A binder for this site on the 4Fe-4S ferredoxin iron-sulfur binding domain protein (delta subunit) had to suit a mixed surface of short helices and cysteine-bearing loops, where nonpolar side chains lay close to both acidic and basic ones. Covering the nonpolar groups risked stripping water from the charges beside them. All structures and effects described here were computed, and none was measured experimentally.

Target sequence: MEKVKLSVERCKGCYLCIEACKKDAISLSDYTNKKGFVTIKVDEEKCIQCGACYTMCPDLVFEIL

Starting binder sequence: SRLEEFIDLIVKFFERMFGDNFKKNGKNFKSFLEKLLNKYVKNPGFDKEELAAEIKEAMEELGIEADEDDQESIMAVITRPIIFLNQ

Predicted structure:
Amino acid sequence: MEKVKLSVERCKGCYLCIEACKKDAISLSDYTNKKGFVTIKVDEEKCIQCGACYTMCPDLVFEIL
Amino acid sequence: SRLEEFIDLIVKFFERMFGDNFKKNGKNFKSFLEKLLNKYVKNPGFDKEELAAEIKEAMEELGIEADEDDQESIMAVITRPIIFLNQ
């Protein structure tokens, strides 16, 4: 089951979400979005759905399910 | 504490946005954030205009110059954790 829905085209590459995630579930992906930013991916096994990434993301990339 | 975690993340946002210009004021900025967040957390009916004015005044005192788009990002990155912690 998906824990987090990602809107990666919104990402502007600030990567605060990586720092915010205390479970180290967020890392750089191999996808560069149409804006030219390397986006992020979430390790569903490590994620605990705490919402810190959503809270810190100024571009609303994350939706906690 | 969750409050301290968000303070550290906001500081990192500013370090990335303003670089060397910010580093000389980083300790004073962290103290400002501690006071600001403690004032507005546990106050869910806070006056958003008052909060915005305090942030703008602090940016001027720290010599942080930001264009209009950066100002919007600054306001969001400080305000959203306050809203989150008030829930």
């Amino acid at each position: 089951m998906e824990k987090v829905k990602l809107s990666v085209e919104r990402c502007k590459g600030c990567y605060l979400c990586i720092e915010a995630c205390k479970k180290d579930a967020i890392s750089l992906s191999d996808y560069t979005n149409k804006k030219g930013f390397v986006t992020i991916k979430v390790d569903e096994e490590k994620c605990i759905q705490c919402g810190a990434c959503y809270t810190m993301c100024p571009d609303l990339v994350f939706e906690i399910l | 504490s969750r409050l301290e975690e968000f303070i550290d993340l906001i500081v990192k946002f500013f370090e990335r946005m303003f670089g060397d210009n910010f580093k000389k004021n980083g300790k004073n900025f962290k103290s400002f954030l501690e006071k600001l967040l403690n004032k507005y957390v546990k106050n869910p009916g806070f006056d958003k205009e008052e909060l915005a004015a305090e942030i703008k005044e602090a940016m001027e005192e720290l010599g942080i110059e930001a264009d209009e788009d950066d100002q919007e990002s600054i306001m969001a990155v400080i305000t959203r954790p306050i809203i989150f912690l008030n829930q």

The starting design, an 87-residue minibinder, met the target through helices 1 and 4 and served as the initial running best. Every substitution was made in the binder, and each mutant was built on and compared with the running best.

The first mutant changed Leu9 to Ala and Phe84 to Leu. Leu9, in helix 1, had rested against target Glu19, Ala20 and Met56, and Phe84, in helix 4, against target Thr55. The pair was predicted to impair binding and was dropped. No reliable complex emerged. Both side chains became smaller, so lost nonpolar contact was a plausible cause, though neither could be singled out.

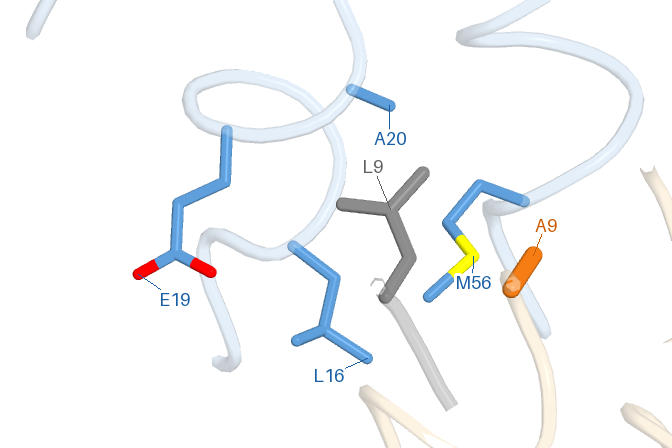
Leu9 to Ala beside target Leu16, Glu19, Ala20 and Met56, with the old side chain gray, the new one orange and target residues blue. The close-ups each come from a single predicted structure, whose polar contacts are dashed; a bond that most other predictions lack is treated as absent in the text.

Glu5 to Asp was next combined with Phe13 to Glu, both in helix 1. Glu5 had grazed target Lys22, and Phe13 had lain against target Leu16. This mutant was predicted to bind more weakly, and its placement was uncertain. A carboxylate facing leucine would probably be costly to desolvate, although Asp5 may have contributed.

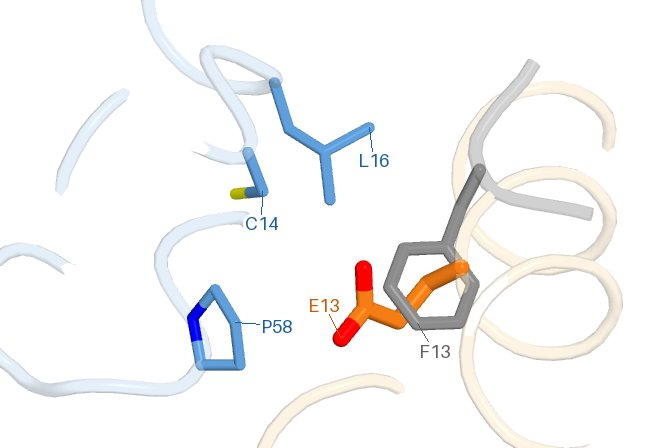
Phe13 to Glu near target Cys14, Leu16 and Pro58.

Phe84 to His, made alone, replaced the ring that touched target Thr55. It was predicted to destabilize the complex, and no dependable binding mode was found. Histidine is also aromatic, so its greater polarity may have been the drawback.

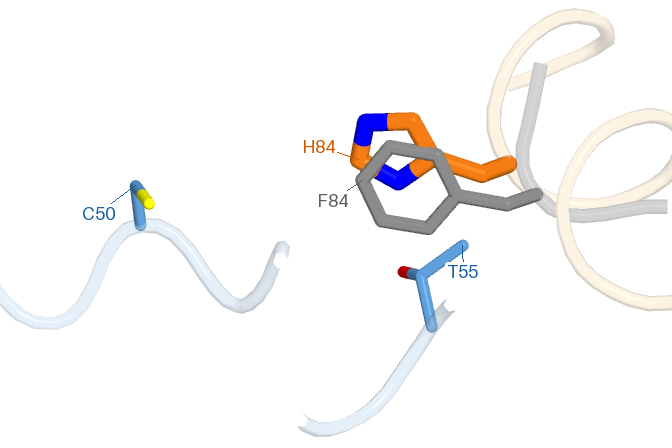
Phe84 to His near target Cys50 and Thr55.

Arg2 to Tyr altered a helix 1 residue that only brushed target Ala52. The substitution was predicted to diminish binding. The mutant could not be placed with confidence, and so faint an original contact did little to explain why.

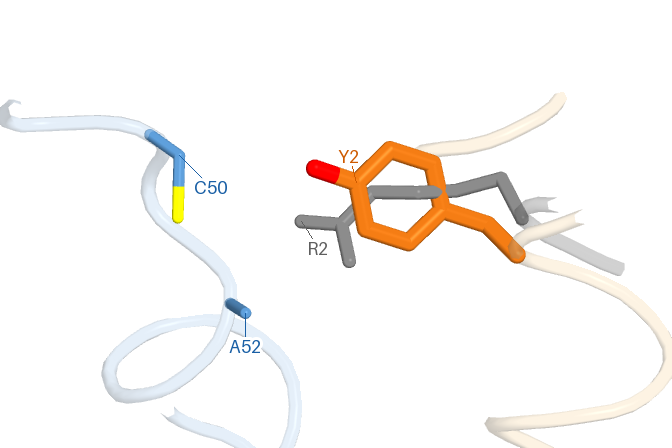
Arg2 to Tyr near target Cys50 and Ala52.

Phe6 to His changed the helix 1 ring seated on target Thr55 and Met56. Binding was predicted to be weaker, with no well-defined complex. The target's methionine and threonine methyl group presumably suited a nonpolar ring better than an imidazole, whose nitrogens need hydrogen-bond partners.

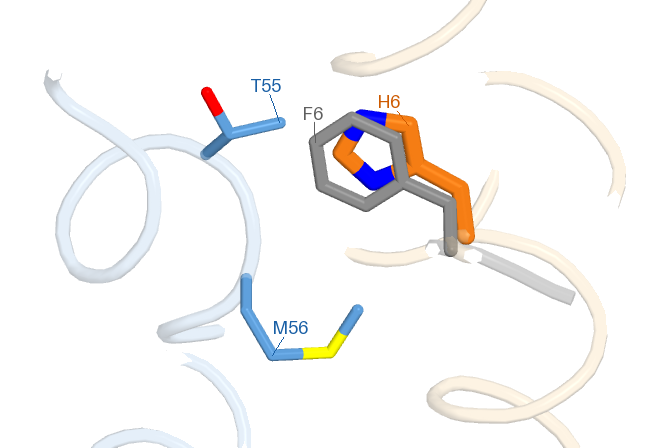
Phe6 to His beside target Thr55 and Met56.

Arg2 to Phe and Phe84 to Arg together exchanged the residues near target Ala52 and Thr55, respectively. The exchange was predicted to impair binding and left the binder's position unresolved. It repeated two features of earlier mutants, a ring at position 2 and a polar group at 84, and either could have been responsible.

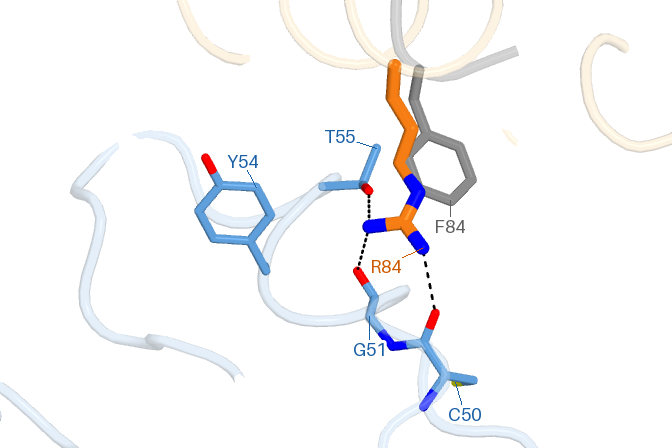
Phe84 to Arg near target Cys50, Gly51, Tyr54 and Thr55.

Another mutant paired Glu5 to Asn, near target Lys22, with Phe84 to Gln, on target Thr55. These were predicted to destabilize the complex, again without a credible docked structure. Losing an acid near the lysine or a nonpolar face at the threonine might each have mattered. The starting design remained the running best.

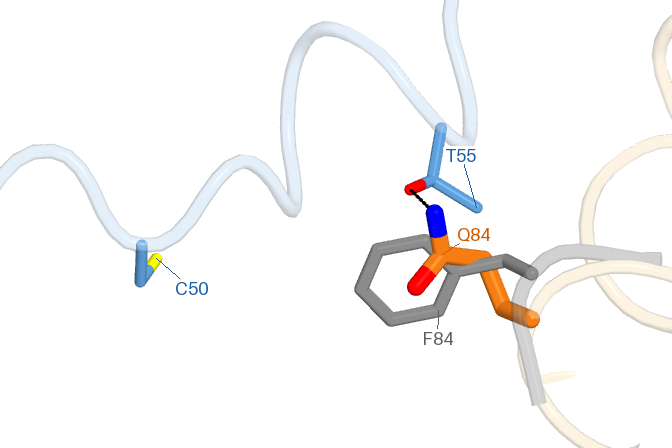
Phe84 to Gln near target Cys50 and Thr55.

Asn21 to Ser, in helix 2, was tested with Ser73 to Arg, in helix 4. Neither original residue had a persistent target contact. The mutant was predicted to bind more tightly and became the running best. Ser21 made no lasting contact, whereas Arg73 lay against target Pro58 and Asp59 and formed a salt bridge with the latter. It also approached the like charge of target Lys12, which gained a salt bridge with binder Asp69. Reaching this charged loop was the likely benefit, although the two substitutions were not separated.

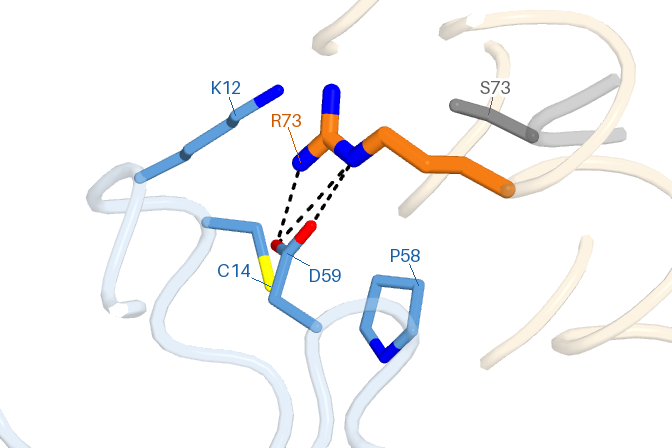
Ser73 to Arg near target Lys12, Cys14, Pro58 and Asp59.

Asp69 to Ser removed the helix 4 acid paired with target Lys12. Predicted binding was essentially unchanged, and the running best was kept. Ser69 had no stable contact, which suggested that the salt bridge added little, as is common for ion pairs exposed to water.

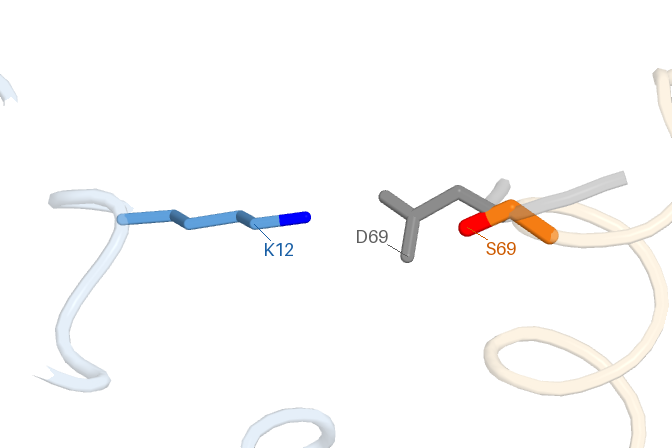
Asp69 to Ser near target Lys12.

Asp69 to Glu and Phe84 to Met then altered the partners of target Lys12 and Thr55, respectively. The combination was predicted to improve binding and was carried forward. Glu69 kept the salt bridge, Met84 only skimmed target Thr55, and binder Phe13 gained contact with target Cys14. A longer acid or a flexible nonpolar side chain may have let the helices settle better, but the contacts did not distinguish these possibilities. Position 84 evidently did not require a ring in this background.

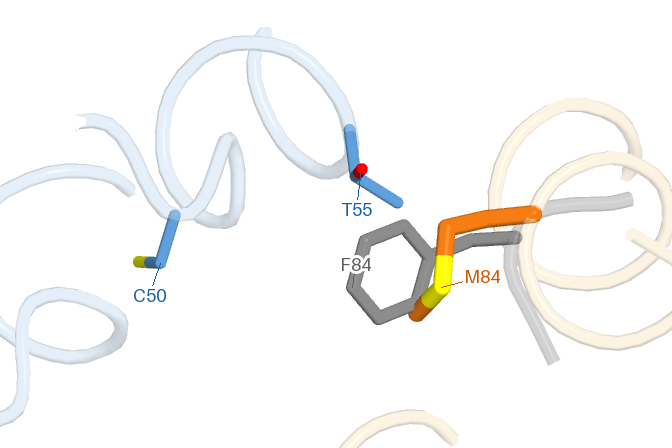
Phe84 to Met near target Cys50 and Thr55.

Arg73 to Thr replaced a residue that lay along target Lys12, Pro58 and Asp59 and paired with the aspartate. This single substitution was predicted to diminish binding sharply, and no trustworthy complex was obtained. Threonine is short and uncharged, so it probably could neither cover the proline nor reach the acid. This supported Arg73 as the source of the earlier gain.

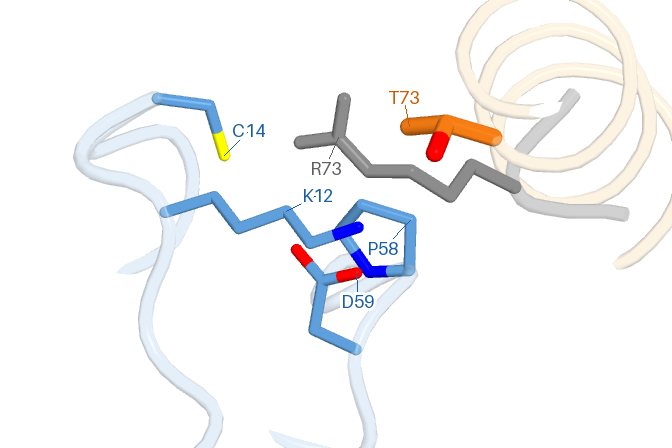
Arg73 to Thr near target Lys12, Cys14, Pro58 and Asp59.

Asn86 to Gln lengthened a residue near the end of helix 4 that had no regular contact with the target. The mutant was predicted to bind more tightly and became the running best. Gln86 also stayed clear of the target, so contacts did not explain the result. Glutamine's greater helix propensity was one possible reason.

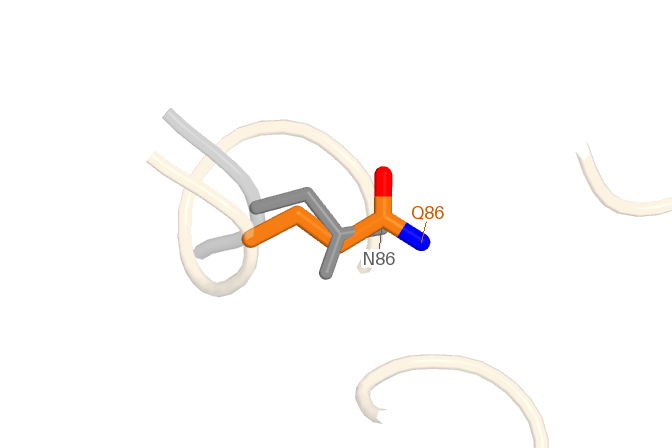
Asn86 to Gln, with no target residue close enough to be drawn.

Phe13 to Met was combined with Asp20 to Glu. Phe13 by then touched target Cys14, Leu16 and Pro58, while Asp20, in helix 2, had no lasting contact. The pair was predicted to destabilize the complex severely and was discarded. Met13 retained only target Leu16, and Glu20 remained off the interface. Binder Val77 gained contact with target Pro58, but a salt bridge from binder Glu5 to target Lys22 disappeared, as did the packing of binder Lys12 on target Glu19 and of binder Arg73 on target Lys12. These scattered changes suggested a shifted interface that could not be assigned to either substitution.

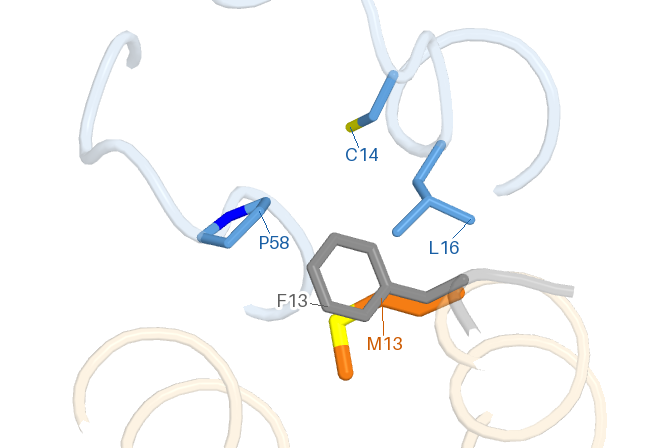
Phe13 to Met near target Cys14, Leu16 and Pro58.

Binder Lys12 to Leu replaced a helix 1 residue that both leaned on target Glu19 and formed a salt bridge with it. The substitution was predicted to boost binding and was retained. Leu12 packed against target Leu16 as well as Glu19, and binder Pro81 gained contact with target Met56. Extending the nonpolar surface apparently outweighed the lost ion pair, perhaps because binder Arg16 already offered that glutamate a positive charge.

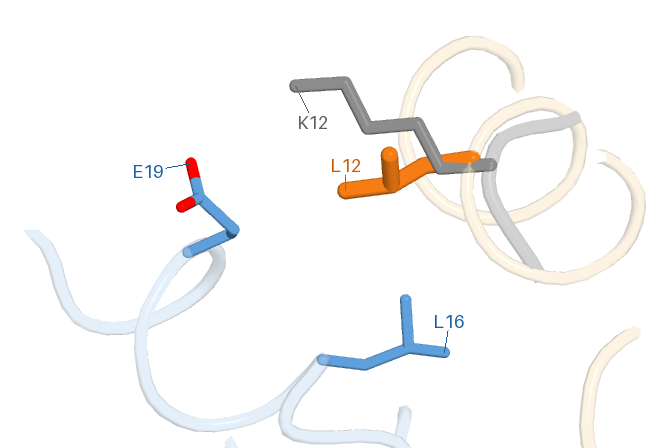
Binder Lys12 to Leu beside target Leu16 and Glu19.

Ala76 to Ile and Pro81 to Thr were made together in helix 4. Ala76 had scarcely reached target Pro58, and Pro81 had sat on target Thr55 and Met56. They were predicted to stabilize the complex, giving a new running best. Ile76 covered target Pro58 and Leu60, while Thr81 touched target Thr55 and Met56 only lightly. Binder Phe6 gained target Ala52, and binder Val77 gained target Pro58. Binder Phe13 left target Cys14, binder Arg73 stopped packing on target Lys12, and binder Arg80 lost a hydrogen bond to the backbone of target Thr55. Either added nonpolar contact or removal of a helix-distorting proline could have accounted for the gain.

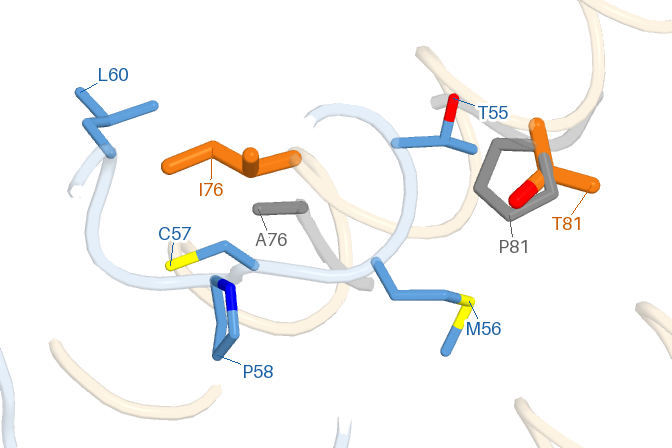
Ala76 to Ile and Pro81 to Thr near target Thr55, Met56, Cys57, Pro58 and Leu60.

Phe6 to Trp and Ile76 to Tyr enlarged two interface residues. Phe6 had contacted target Ala52, Thr55 and Met56, and Ile76 target Pro58 and Leu60. The mutant was predicted to bind far more weakly and was set aside. Trp6 moved onto target Leu16, Glu19 and Ala20 while keeping Met56. Tyr76 touched target Cys57 and Pro58 and hydrogen-bonded to the backbone of target Thr55. Despite further new contacts elsewhere, binder Leu9 lost target Ala20 and Met56, and binder Leu12 lost target Leu16. One or both larger rings seemed to have displaced neighbors that already fitted well.

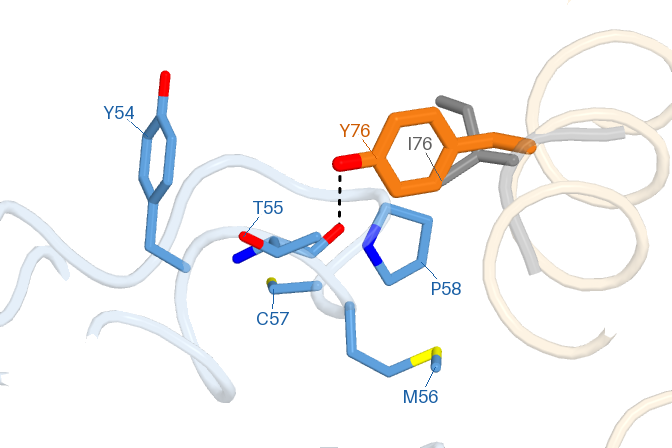
Ile76 to Tyr near target Tyr54, Thr55, Met56, Cys57 and Pro58, with the old binder laid onto the new pose.

Arg73 to Lys was paired with Val77 to Glu in helix 4. Arg73 had touched target Pro58 and paired with target Asp59, and Val77 had rested on target Met56 and Pro58. The substitutions were predicted to impair binding greatly, and no convincing complex formed. Burying an acid against methionine and proline was a likely penalty. Lysine kept the charge but lacked arginine's broad guanidinium group, and its own effect remained unknown.

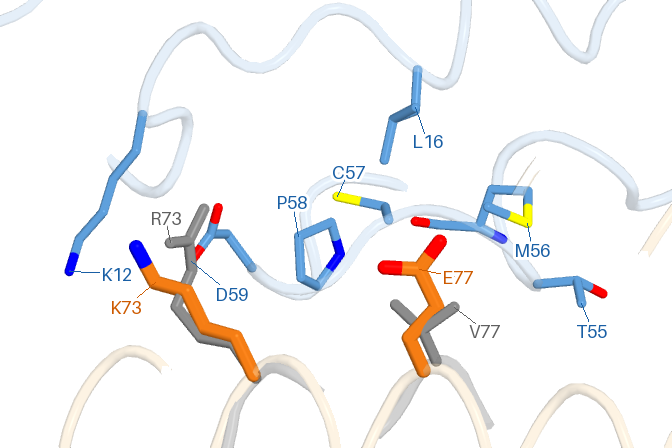
Val77 to Glu and Arg73 to Lys near target Lys12, Leu16, Met56, Pro58 and Asp59, with the mutant laid onto the earlier design's pose.

Phe13 to Met was also tested with Arg16 to His in helix 1. Phe13 had touched target Leu16 and Pro58, while Arg16 had formed a salt bridge with target Glu19 and a hydrogen bond to the backbone of target Cys14. Predicted binding stayed about the same, so the running best stood. Met13 touched only target Leu16, His16 packed against target Cys14, and binder Leu12 lost target Leu16. The histidine's packing may have offset the losses. Methionine at position 13 was thus tolerable here, so its earlier result probably depended on Glu20 or the background.

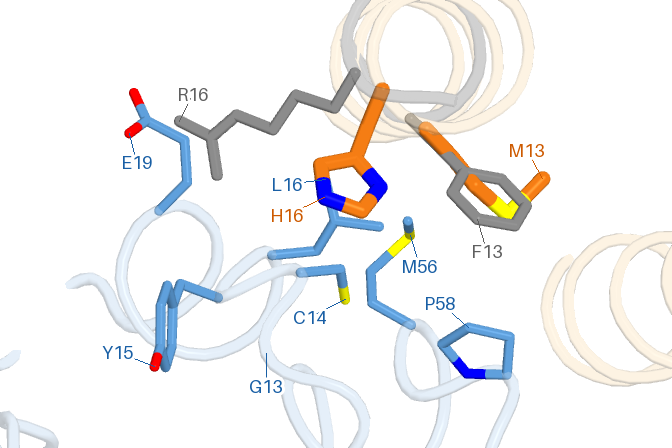
Arg16 to His and Phe13 to Met near target Cys14, Leu16, Glu19 and Pro58.

The best design overall was the mutant that introduced Ile76 and Thr81, which also carried Leu12, Ser21, Glu69, Arg73, Met84 and Gln86. It had a confidently modelled interface and was predicted to bind much more tightly than the starting design.

Final binder sequence: SRLEEFIDLIVLFFERMFGDSFKKNGKNFKSFLEKLLNKYVKNPGFDKEELAAEIKEAMEELGIEADEEDQERIMIVITRTIIMLQQ

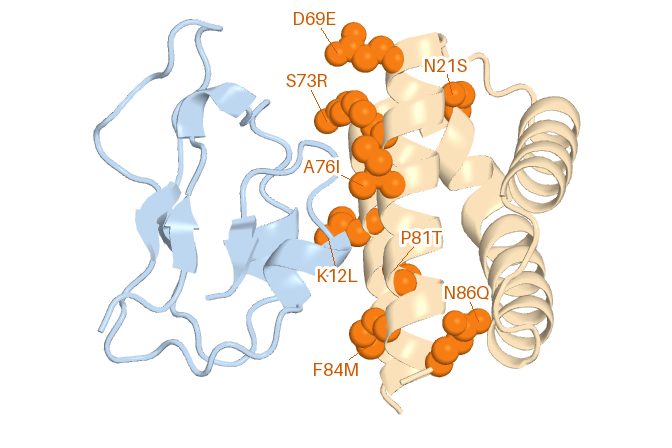
The final complex, with the target pale blue, the binder pale orange and side chains that differ from the start as orange spheres.

Taken together, the predictions favored nonpolar side chains of moderate size over target Leu16, Ala20, Thr55, Met56, Pro58 and Leu60. Binder helix 1 supplied Phe6, Leu9, Leu12 and Phe13, and helix 4 supplied Ile76 and Val77. The best-supported charged residue was binder Arg73, long enough to cover target Pro58 and pair with target Asp59. Binder Arg16 and Arg80 added hydrogen bonds to the backbone of target Cys14 and Tyr54, respectively, whereas the salt bridges to target Lys12 and Glu19 appeared dispensable or replaceable. The predictions disfavored a short side chain at binder position 73 and histidine at 6 or 84. With less certainty, because the substitutions came in pairs, they also argued against acids at 13 or 77, shrinking Leu9, and crowding positions 6 and 76 with larger rings.